The target was a DUF6439 family protein from an unclassified Synechococcus, and the sequence studied may represent a single domain of it. The site occupied by the binder, a nanobody of 112 residues, was largely helical, with loops supplying the remainder.

Target sequence: MSTLQQWPEASRASAESLHRLLTIDNRNWHAQKSQPQRRGAEQLAAALVQLLDPSNPPNAPLSTQQRQDAIALLESALGWLRGELKDPGCPSHGH

Starting nanobody sequence: EVQLVESGGGLVQAGGSLRLSCVASGIDIQFNVMAWYRQPPGNERDWVATITPQRTNYADSVKGRFTVSRDNAKNTLYLQMNSLEPEDTATYYCWDVTGTIWGQGTLVTVSS

The predicted pose of the binder on its target:
């Protein structure tokens, strides 16, 4: 019997859908700048997407690259949730 | 539509320096986790560096030689590469970790 496991069916797809719904992009950027909880939630959803990658069975170690990305996202999310990160407003340059 | 466009790659002699740029559109990169990866010819992508709103981290192989930074006014991520070695030869990719978007890559060739 193989010892390799899979994530629950559709778990990655669910995380990807949630991440897409929470994404802060150009269309909603200015309206979303004052919502640090949403920025934190976006980072958490992105971390779930990284962790639930089908190439990462739940019973095997993450690759170094995937672990680095997931940890960075979690640290950023914590900064948003603790109020340590601030959204200082729109850039003043005409981009 | 979110896009990342890398530039600044090219041919450089060992010991030389290059600065890569990644211009982002459709997002504000200052609030995201951003990273540089590289893919040596015939090999898989390797992590190079990560920048978050709080800090930067580097792979051991580039620590002290490479510096990641961003210019928020230009919505641009940079990778300053110094003391280049032939083993740094790769296609370098900008990666928006938060938004799960890759750039197209820029080729760096380091000759001895």
């Amino acid at each position: 019997m193989s010892t390799l496991q899979q994530w629950p069916e559709a778990s990655r797809a669910s995380a990807e859908s949630l991440h897409r719904l929470l994404t802060i992009d150009n269309r909603n950027w200015h309206a979303q700048k004052s919502q640090p909880q949403r920025r934190g939630a976006e980072q958490l959803a992105a971390a779930l997407v990284q962790l639930l990658d089908p190439s990462n069975p739940p019973n095997a170690p993450l690759s170094t690259q995937q672990r680095q990305d997931a940890i960075a996202l979690l640290e950023s999310a914590l900064g948003w949730l603790r109020g340590e990160l601030k959204d200082p407003g729109c850039p003043s340059h005409g981009h | 539509e979110v896009q990342l466009v890398e530039s600044g790659g090219g041919l450089v002699q060992a010991g030389g320096s290059l600065r890569l740029s990644c211009v982002a559109s459709g997002i504000d990169i200052q609030f995201n986790v951003m990273a540089w990866y590289r893919q040596p010819p015939g090999n898989e992508r390797d992590w190079v560096a990560t920048i978050t709103p709080q800090r930067t981290n580097y792979a051991d192989s580039v620590k002290g030689r490479f510096t990641v930074s961003r210019d928020n006014a230009k919505n641009t991520l940079y990778l300053q590469m110094n003391s280049l070695e032939p083993e740094d030869t790769a296609t370098y990719y900008c990666w928006d970790v938060t938004g799960t978007i890759w750039g197209q890559g820029t080729l760096v060739t380091v000759s001895s």

All structures and binding effects described here came from computation rather than measurement. Residues are numbered sequentially along each chain, not by an antibody convention.

In the starting model, Phe31 of the binder's CDR1 lay against the target's Arg39, Trp80, Asp87 and Pro88. In CDR2, Arg55 formed a salt bridge with target Glu75. The binder's Tyr37, in the framework, and Trp95, in CDR3, hydrogen-bonded to target Asp69, while Thr98 of CDR3 reached target His19, Glu42 and Gln43. Each round applied one or two swaps to the best design so far.

The first round put proline in place of Asn32 in CDR1, and its predicted effect was to weaken the interaction with the target. Both residues only grazed target Gln43, but the neighbouring binder residue, Phe31, lost its backbone hydrogen bond to that glutamine. Proline restricts the backbone and may have disturbed the loop. The starting design was retained.

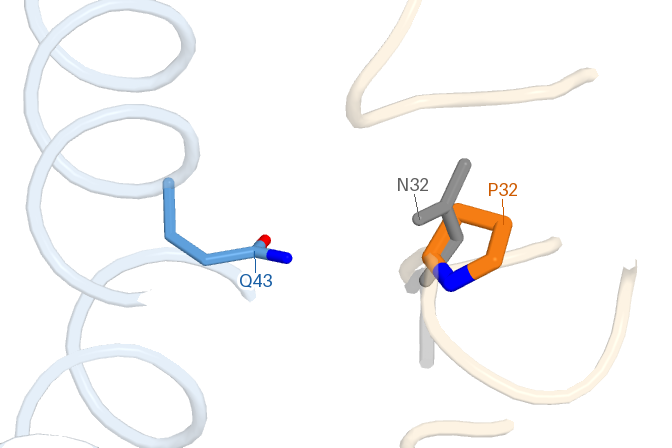
Proline in place of binder Asn32 near target Gln43, with the old side chain gray, the new one orange and the target blue. Each close-up shows one of several predicted models, with close polar atoms joined by dashes; the text goes by what most predictions agree on, which may be fewer bonds.

Leucine in place of Thr100, in CDR3, strengthened predicted binding. Threonine had made only glancing contact with the target's His19 and Gln50, whereas leucine packed against His19 and Val49. A longer, nonpolar side chain presumably covered the histidine ring and the valine more fully. This became the best design so far.

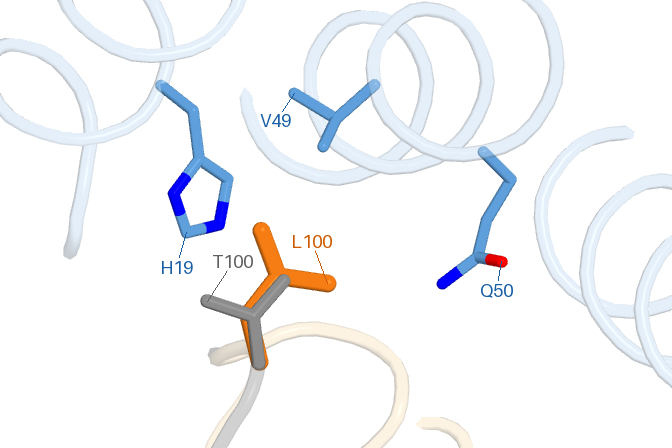
Leucine in place of binder Thr100, with target His19, Val49 and Gln50.

The variant with glutamine in place of Asn32 and lysine in place of Gly99 behaved in the model as an improved binder. Gln32 only brushed target Arg39. In CDR3, where glycine had scarcely met target His19, lysine lay along target Glu42, formed a salt bridge with it and hydrogen-bonded to the backbone of target Ile24. Binder Thr98 also gained a hydrogen bond to target Gln43, while binder Gly26 lost its backbone bond to target Asn26. The lysine's contacts suggested an explanation, but this round could not apportion the gain, and both swaps were carried forward.

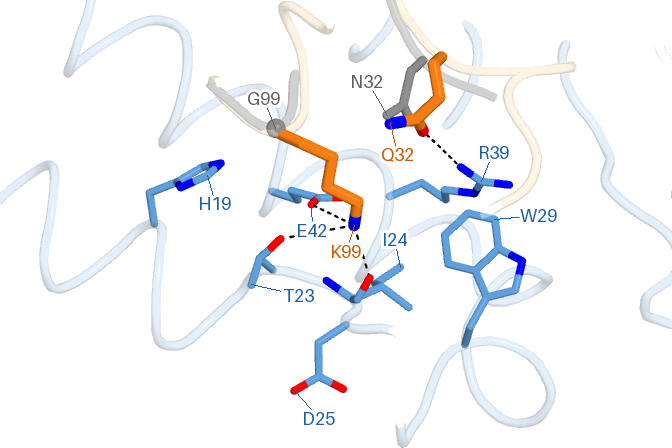
Lysine in place of binder Gly99 and glutamine in place of Asn32, with target residues including Ile24, Arg39 and Glu42.

Introducing tryptophan in place of Leu100 brought a steep decline in predicted binding. Leucine by then rested on the target's His19, Ala46 and Val49, and tryptophan kept only Val49. Binder Thr98 also lost its hold on target Gln43, and binder Lys99 its packing on target Glu42. The large, rigid ring probably fitted poorly and displaced the adjoining loop. Leucine stayed.

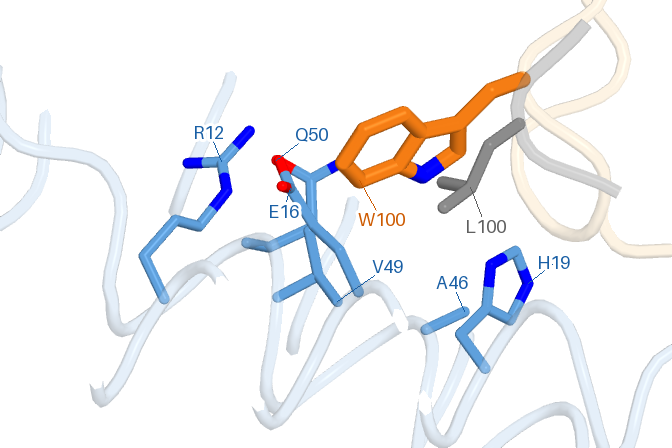
Tryptophan in place of binder Leu100, with target residues including His19, Ala46 and Val49.

Glutamate in place of Leu100 appeared unfavorable to binding in the model. It still reached target His19 and Val49 but not Ala46, and the hydrogen bond from binder Thr98 to target Gln43 disappeared. Holding a carboxylate against a largely nonpolar patch probably cost hydration without adequate return. The swap was dropped.

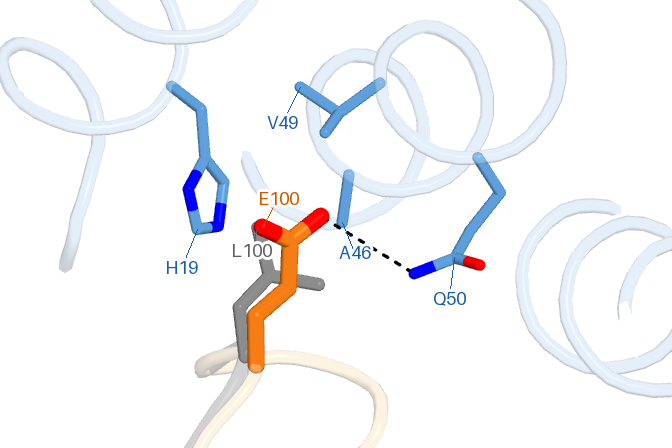
Glutamate in place of binder Leu100, with target His19, Ala46, Val49 and Gln50.

The form with methionine in place of Leu100 was predicted to grip the target about as tightly as the best design so far. Methionine packed on the same two target residues as glutamate, His19 and Val49, and likewise missed Ala46. The contrast suggested that a nonpolar side chain of moderate size mattered more than the alanine contact. With nothing gained, leucine was kept.

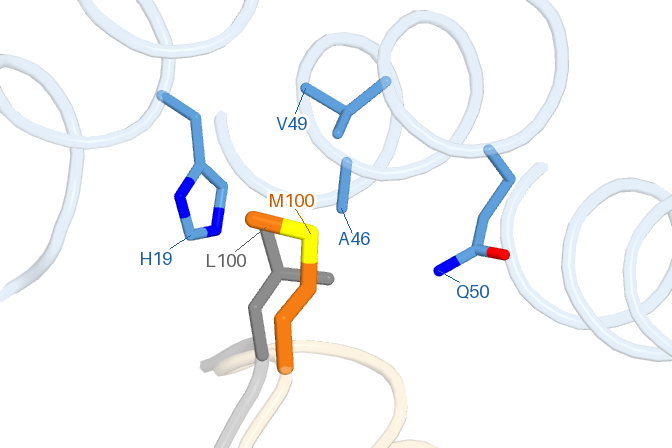
Methionine in place of binder Leu100, with target His19, Ala46, Val49 and Gln50.

The notable result of proline in place of Thr52, in CDR2, was a greatly weakened predicted interaction. Threonine had packed on target Ala72, which proline hardly reached. Binder Gln54 lost its hydrogen bond to the backbone of target Glu75, and CDR3 lost contacts with target Glu42 and Gln43. New contacts from the binder's Tyr37 and Thr50 to target Asp69 did not compensate. Proline may have reshaped CDR2 and shifted the whole nanobody, and it was not adopted.

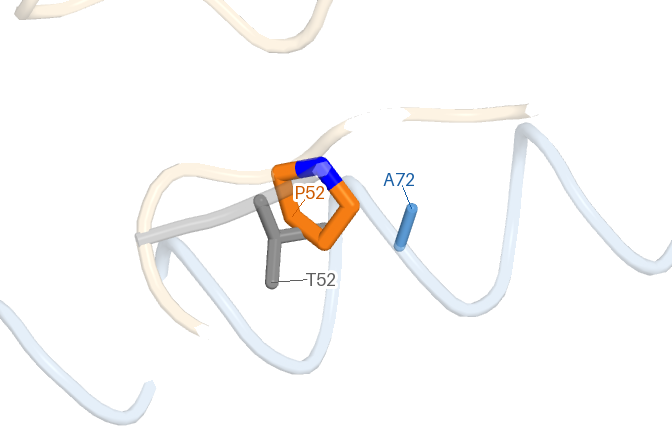
Proline in place of binder Thr52, with target Ala72.

Valine in place of Ile29 together with tyrosine in place of Phe31, both in CDR1, left predicted binding essentially unchanged. Neither residue at position 29 touched the target consistently. Tyrosine, like phenylalanine, packed on target Arg39 and Trp80, though it exchanged Asp87 for Pro88 and made a backbone hydrogen bond to target Gln43. Keeping an aromatic ring probably preserved the main interaction. Neither swap was carried forward.

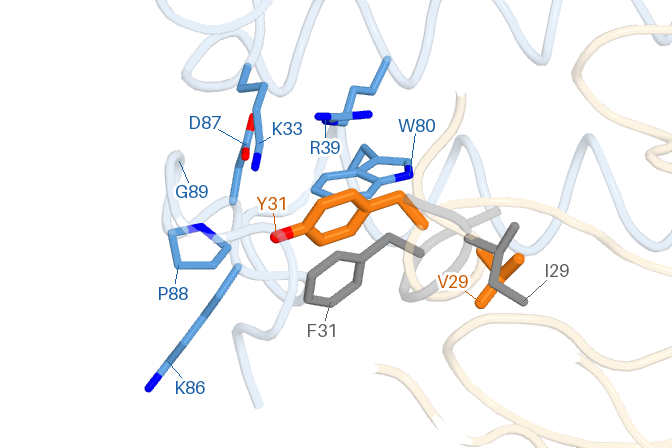
Tyrosine in place of binder Phe31 and valine in place of Ile29, with target residues including Arg39, Trp80, Asp87 and Pro88.

The variant with isoleucine in place of Thr50, in CDR2, was modelled as a compromised binder. Isoleucine packed on target Ala72, which threonine had only skimmed, but CDR3 lost contacts with the target's Glu42, Gln43 and Ala46. The added bulk may have improved one contact at the expense of the overall fit. Threonine remained.

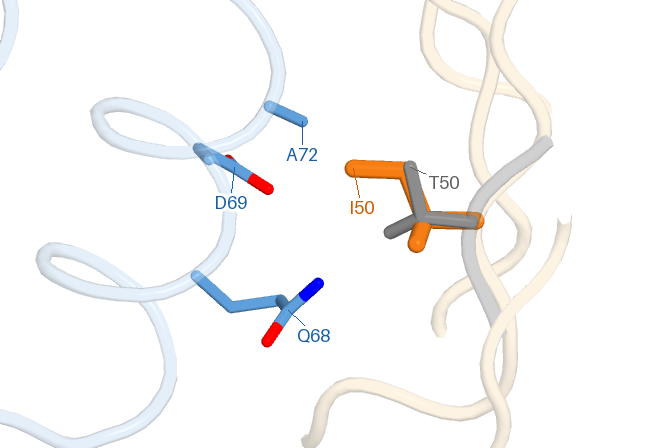
Isoleucine in place of binder Thr50, with target Gln68, Asp69 and Ala72.

Introducing valine in place of Thr98, in CDR3, gave an improvement in predicted binding. The swap replaced a hydroxyl with a methyl group, giving up a hydrogen bond to target Gln43. Valine kept the backbone bond to target His19 and the packing on target Glu42 and Gln43, and it added target Leu73, which suggested that nonpolar contact was worth more here than the hydroxyl. Elsewhere, binder Asp28 gained a hydrogen bond to target Trp29 and contact with target Lys33, while binder Val33 left target Ala72 and Leu73. This became the best design so far.

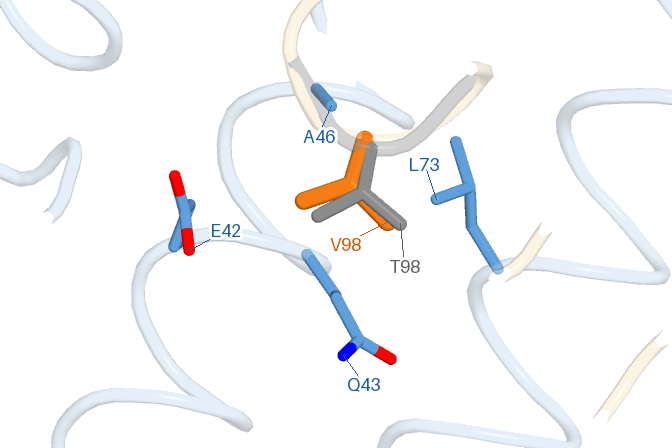
Valine in place of binder Thr98, with target Glu42, Gln43, Ala46 and Leu73.

Alanine in place of Gly26, in CDR1, seemed inconsequential for predicted binding. Glycine had lightly touched target Asn26 and Trp29. Alanine packed on Asn26, and binder Phe31 picked up target Pro88, but these small additions apparently counted for little. Glycine was retained.

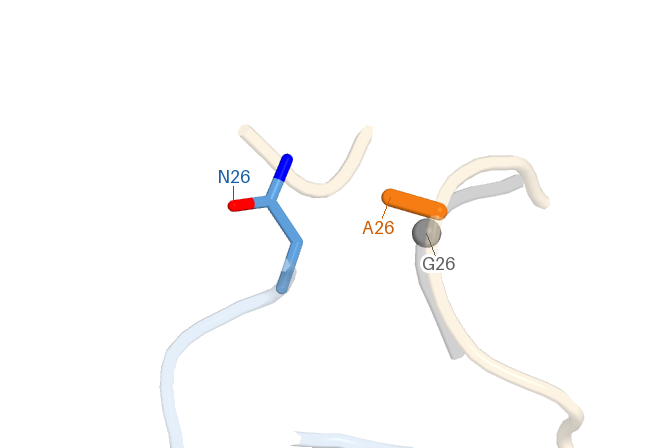
Alanine in place of binder Gly26, with target Asn26.

The form with isoleucine in place of Thr52 was expected to hold the target about as tightly as before. It kept the packing on target Ala72 and extended to target Glu75. Isoleucine shares threonine's branched shape and leaves the backbone freer than proline does, which may explain why it was tolerated. It was not taken forward.

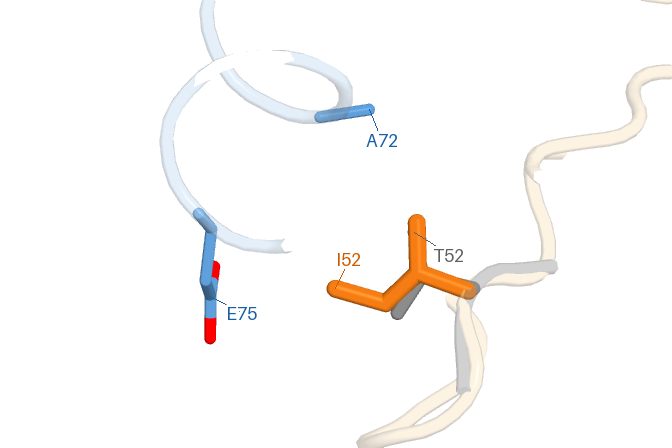
Isoleucine in place of binder Thr52, with target Ala72 and Glu75.

The main consequence of threonine in place of Lys99 was a much weaker predicted interaction. The short, neutral side chain only skirted the target's His19, Thr23 and Glu42, forfeiting both the salt bridge to Glu42 and the hydrogen bond to the Ile24 backbone. Despite some new packing elsewhere, CDR1 also lost contacts with target Trp29, and binder Trp95 lost its bond to target Asp69. This single swap supported the importance of lysine in the earlier pair, and lysine stayed.

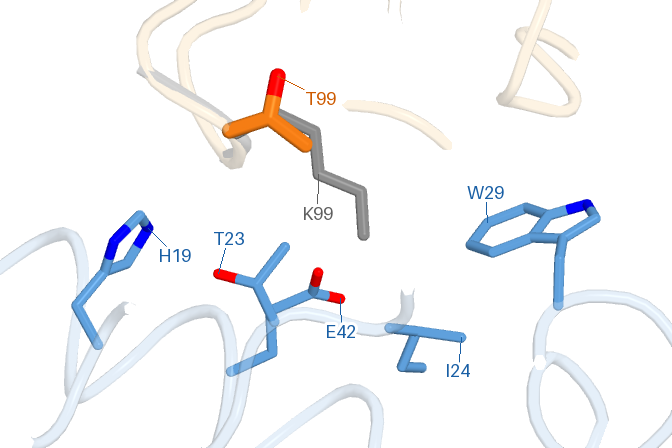
Threonine in place of binder Lys99, with target His19, Thr23, Ile24, Trp29 and Glu42.

Arginine in place of Lys99 left computed binding about the same. It preserved the hydrogen bond to the backbone of target Ile24 and packed on target Thr23, but made no salt bridge with target Glu42. That bridge therefore seemed dispensable, provided a long, positively charged side chain still reached the target's loop. The design kept lysine.

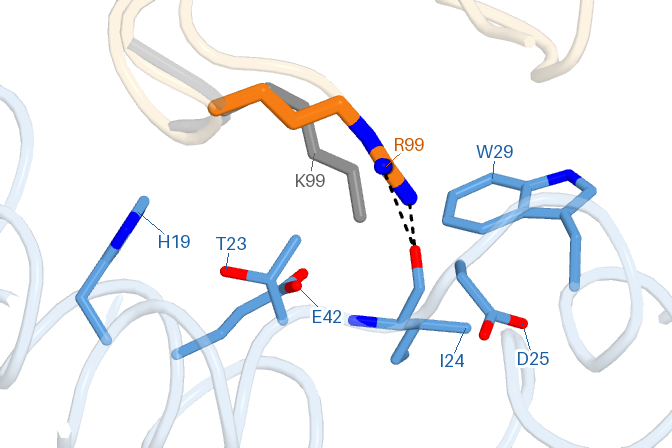
Arginine in place of binder Lys99, with target residues including Thr23, Ile24 and Glu42.

The variant with phenylalanine in place of Pro53, in CDR2, behaved as a severely compromised binder in the prediction. Both residues packed on target Leu85, so the local contacts did not explain the result. The losses lay in CDR1, where Ile27 parted from target Trp29 and Asp28 lost its packing and salt bridge with target Lys33. Added bulk or the loss of proline's rigidity may have been responsible. Proline was retained.

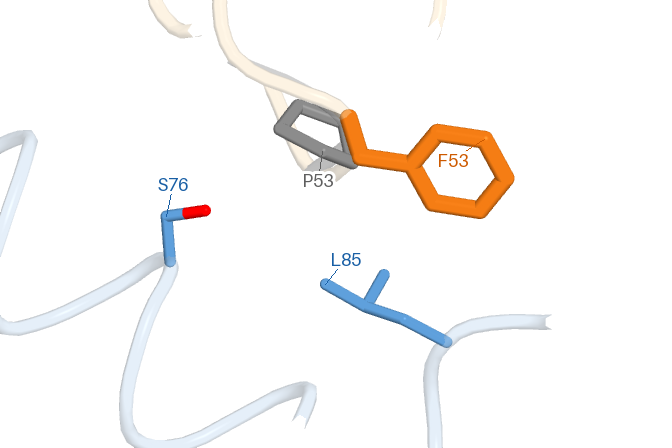
Phenylalanine in place of binder Pro53, with target Ser76 and Leu85.

Introducing threonine in place of Val98 along with arginine in place of Lys99 produced a decline in predicted binding. Threonine lacked valine's contact with target Leu73, and arginine packed on target Thr23 without bonding to Ile24 or Glu42. CDR1 also lost contacts with target Trp29 and Lys33, while gaining others. Since arginine alone had been tolerated and valine had earlier outperformed threonine, position 98 was the likelier cause, although the swaps may have interacted. Neither was kept.

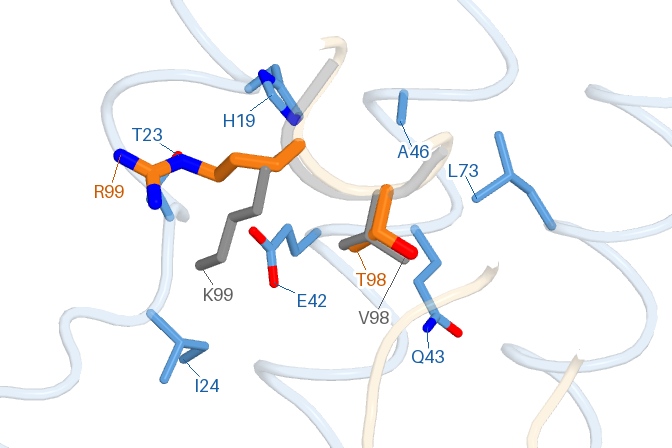
Threonine in place of binder Val98 and arginine in place of Lys99, with target residues including Thr23, Ile24, Glu42 and Leu73.

The best design overall thus carried glutamine in place of Asn32, valine in place of Thr98, lysine in place of Gly99 and leucine in place of Thr100. It was predicted to bind far better than the starting nanobody, with a confidently modelled interface in which Gln32 now hydrogen-bonded to target Arg39.

Final nanobody sequence: EVQLVESGGGLVQAGGSLRLSCVASGIDIQFQVMAWYRQPPGNERDWVATITPQRTNYADSVKGRFTVSRDNAKNTLYLQMNSLEPEDTATYYCWDVVKLIWGQGTLVTVSS

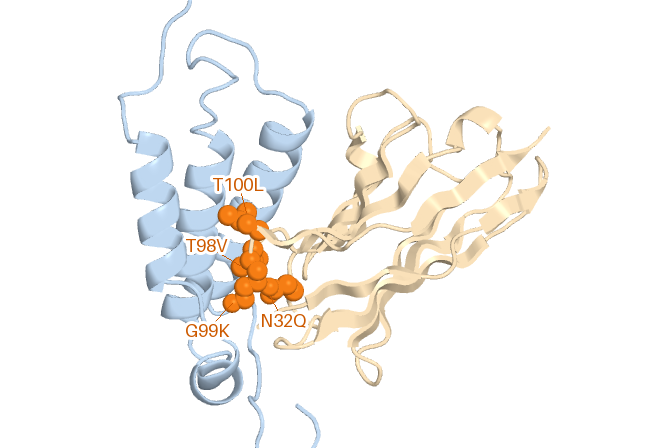
The whole final complex, with the target pale blue, the binder pale orange and the side chains that differ from the start as orange spheres.

Against this target, the predictions favored three adjacent features in the binder's CDR3. Position 98 did best with a small nonpolar side chain reaching target Leu73. Position 99 called for lysine or arginine, long enough to bond to the backbone of target Ile24. Position 100 suited leucine or methionine, laid against target His19 and Val49. Around these, the modelled interface rested on an aromatic ring at binder position 31 against target Trp80, on binder Ile27 and Asp28 at target Trp29 and Lys33, and on polar contacts from binder Tyr37 and Trp95 to target Asp69 and from binder Gln54 and Arg55 to target Glu75, though most of these supporting residues were never varied. The predictions disfavored proline at binder positions 32 and 52, isoleucine at 50, phenylalanine at 53, threonine at 99, and tryptophan or a negative charge at 100. Extra packing at one position was no guarantee of better predicted binding, particularly when contacts were lost elsewhere.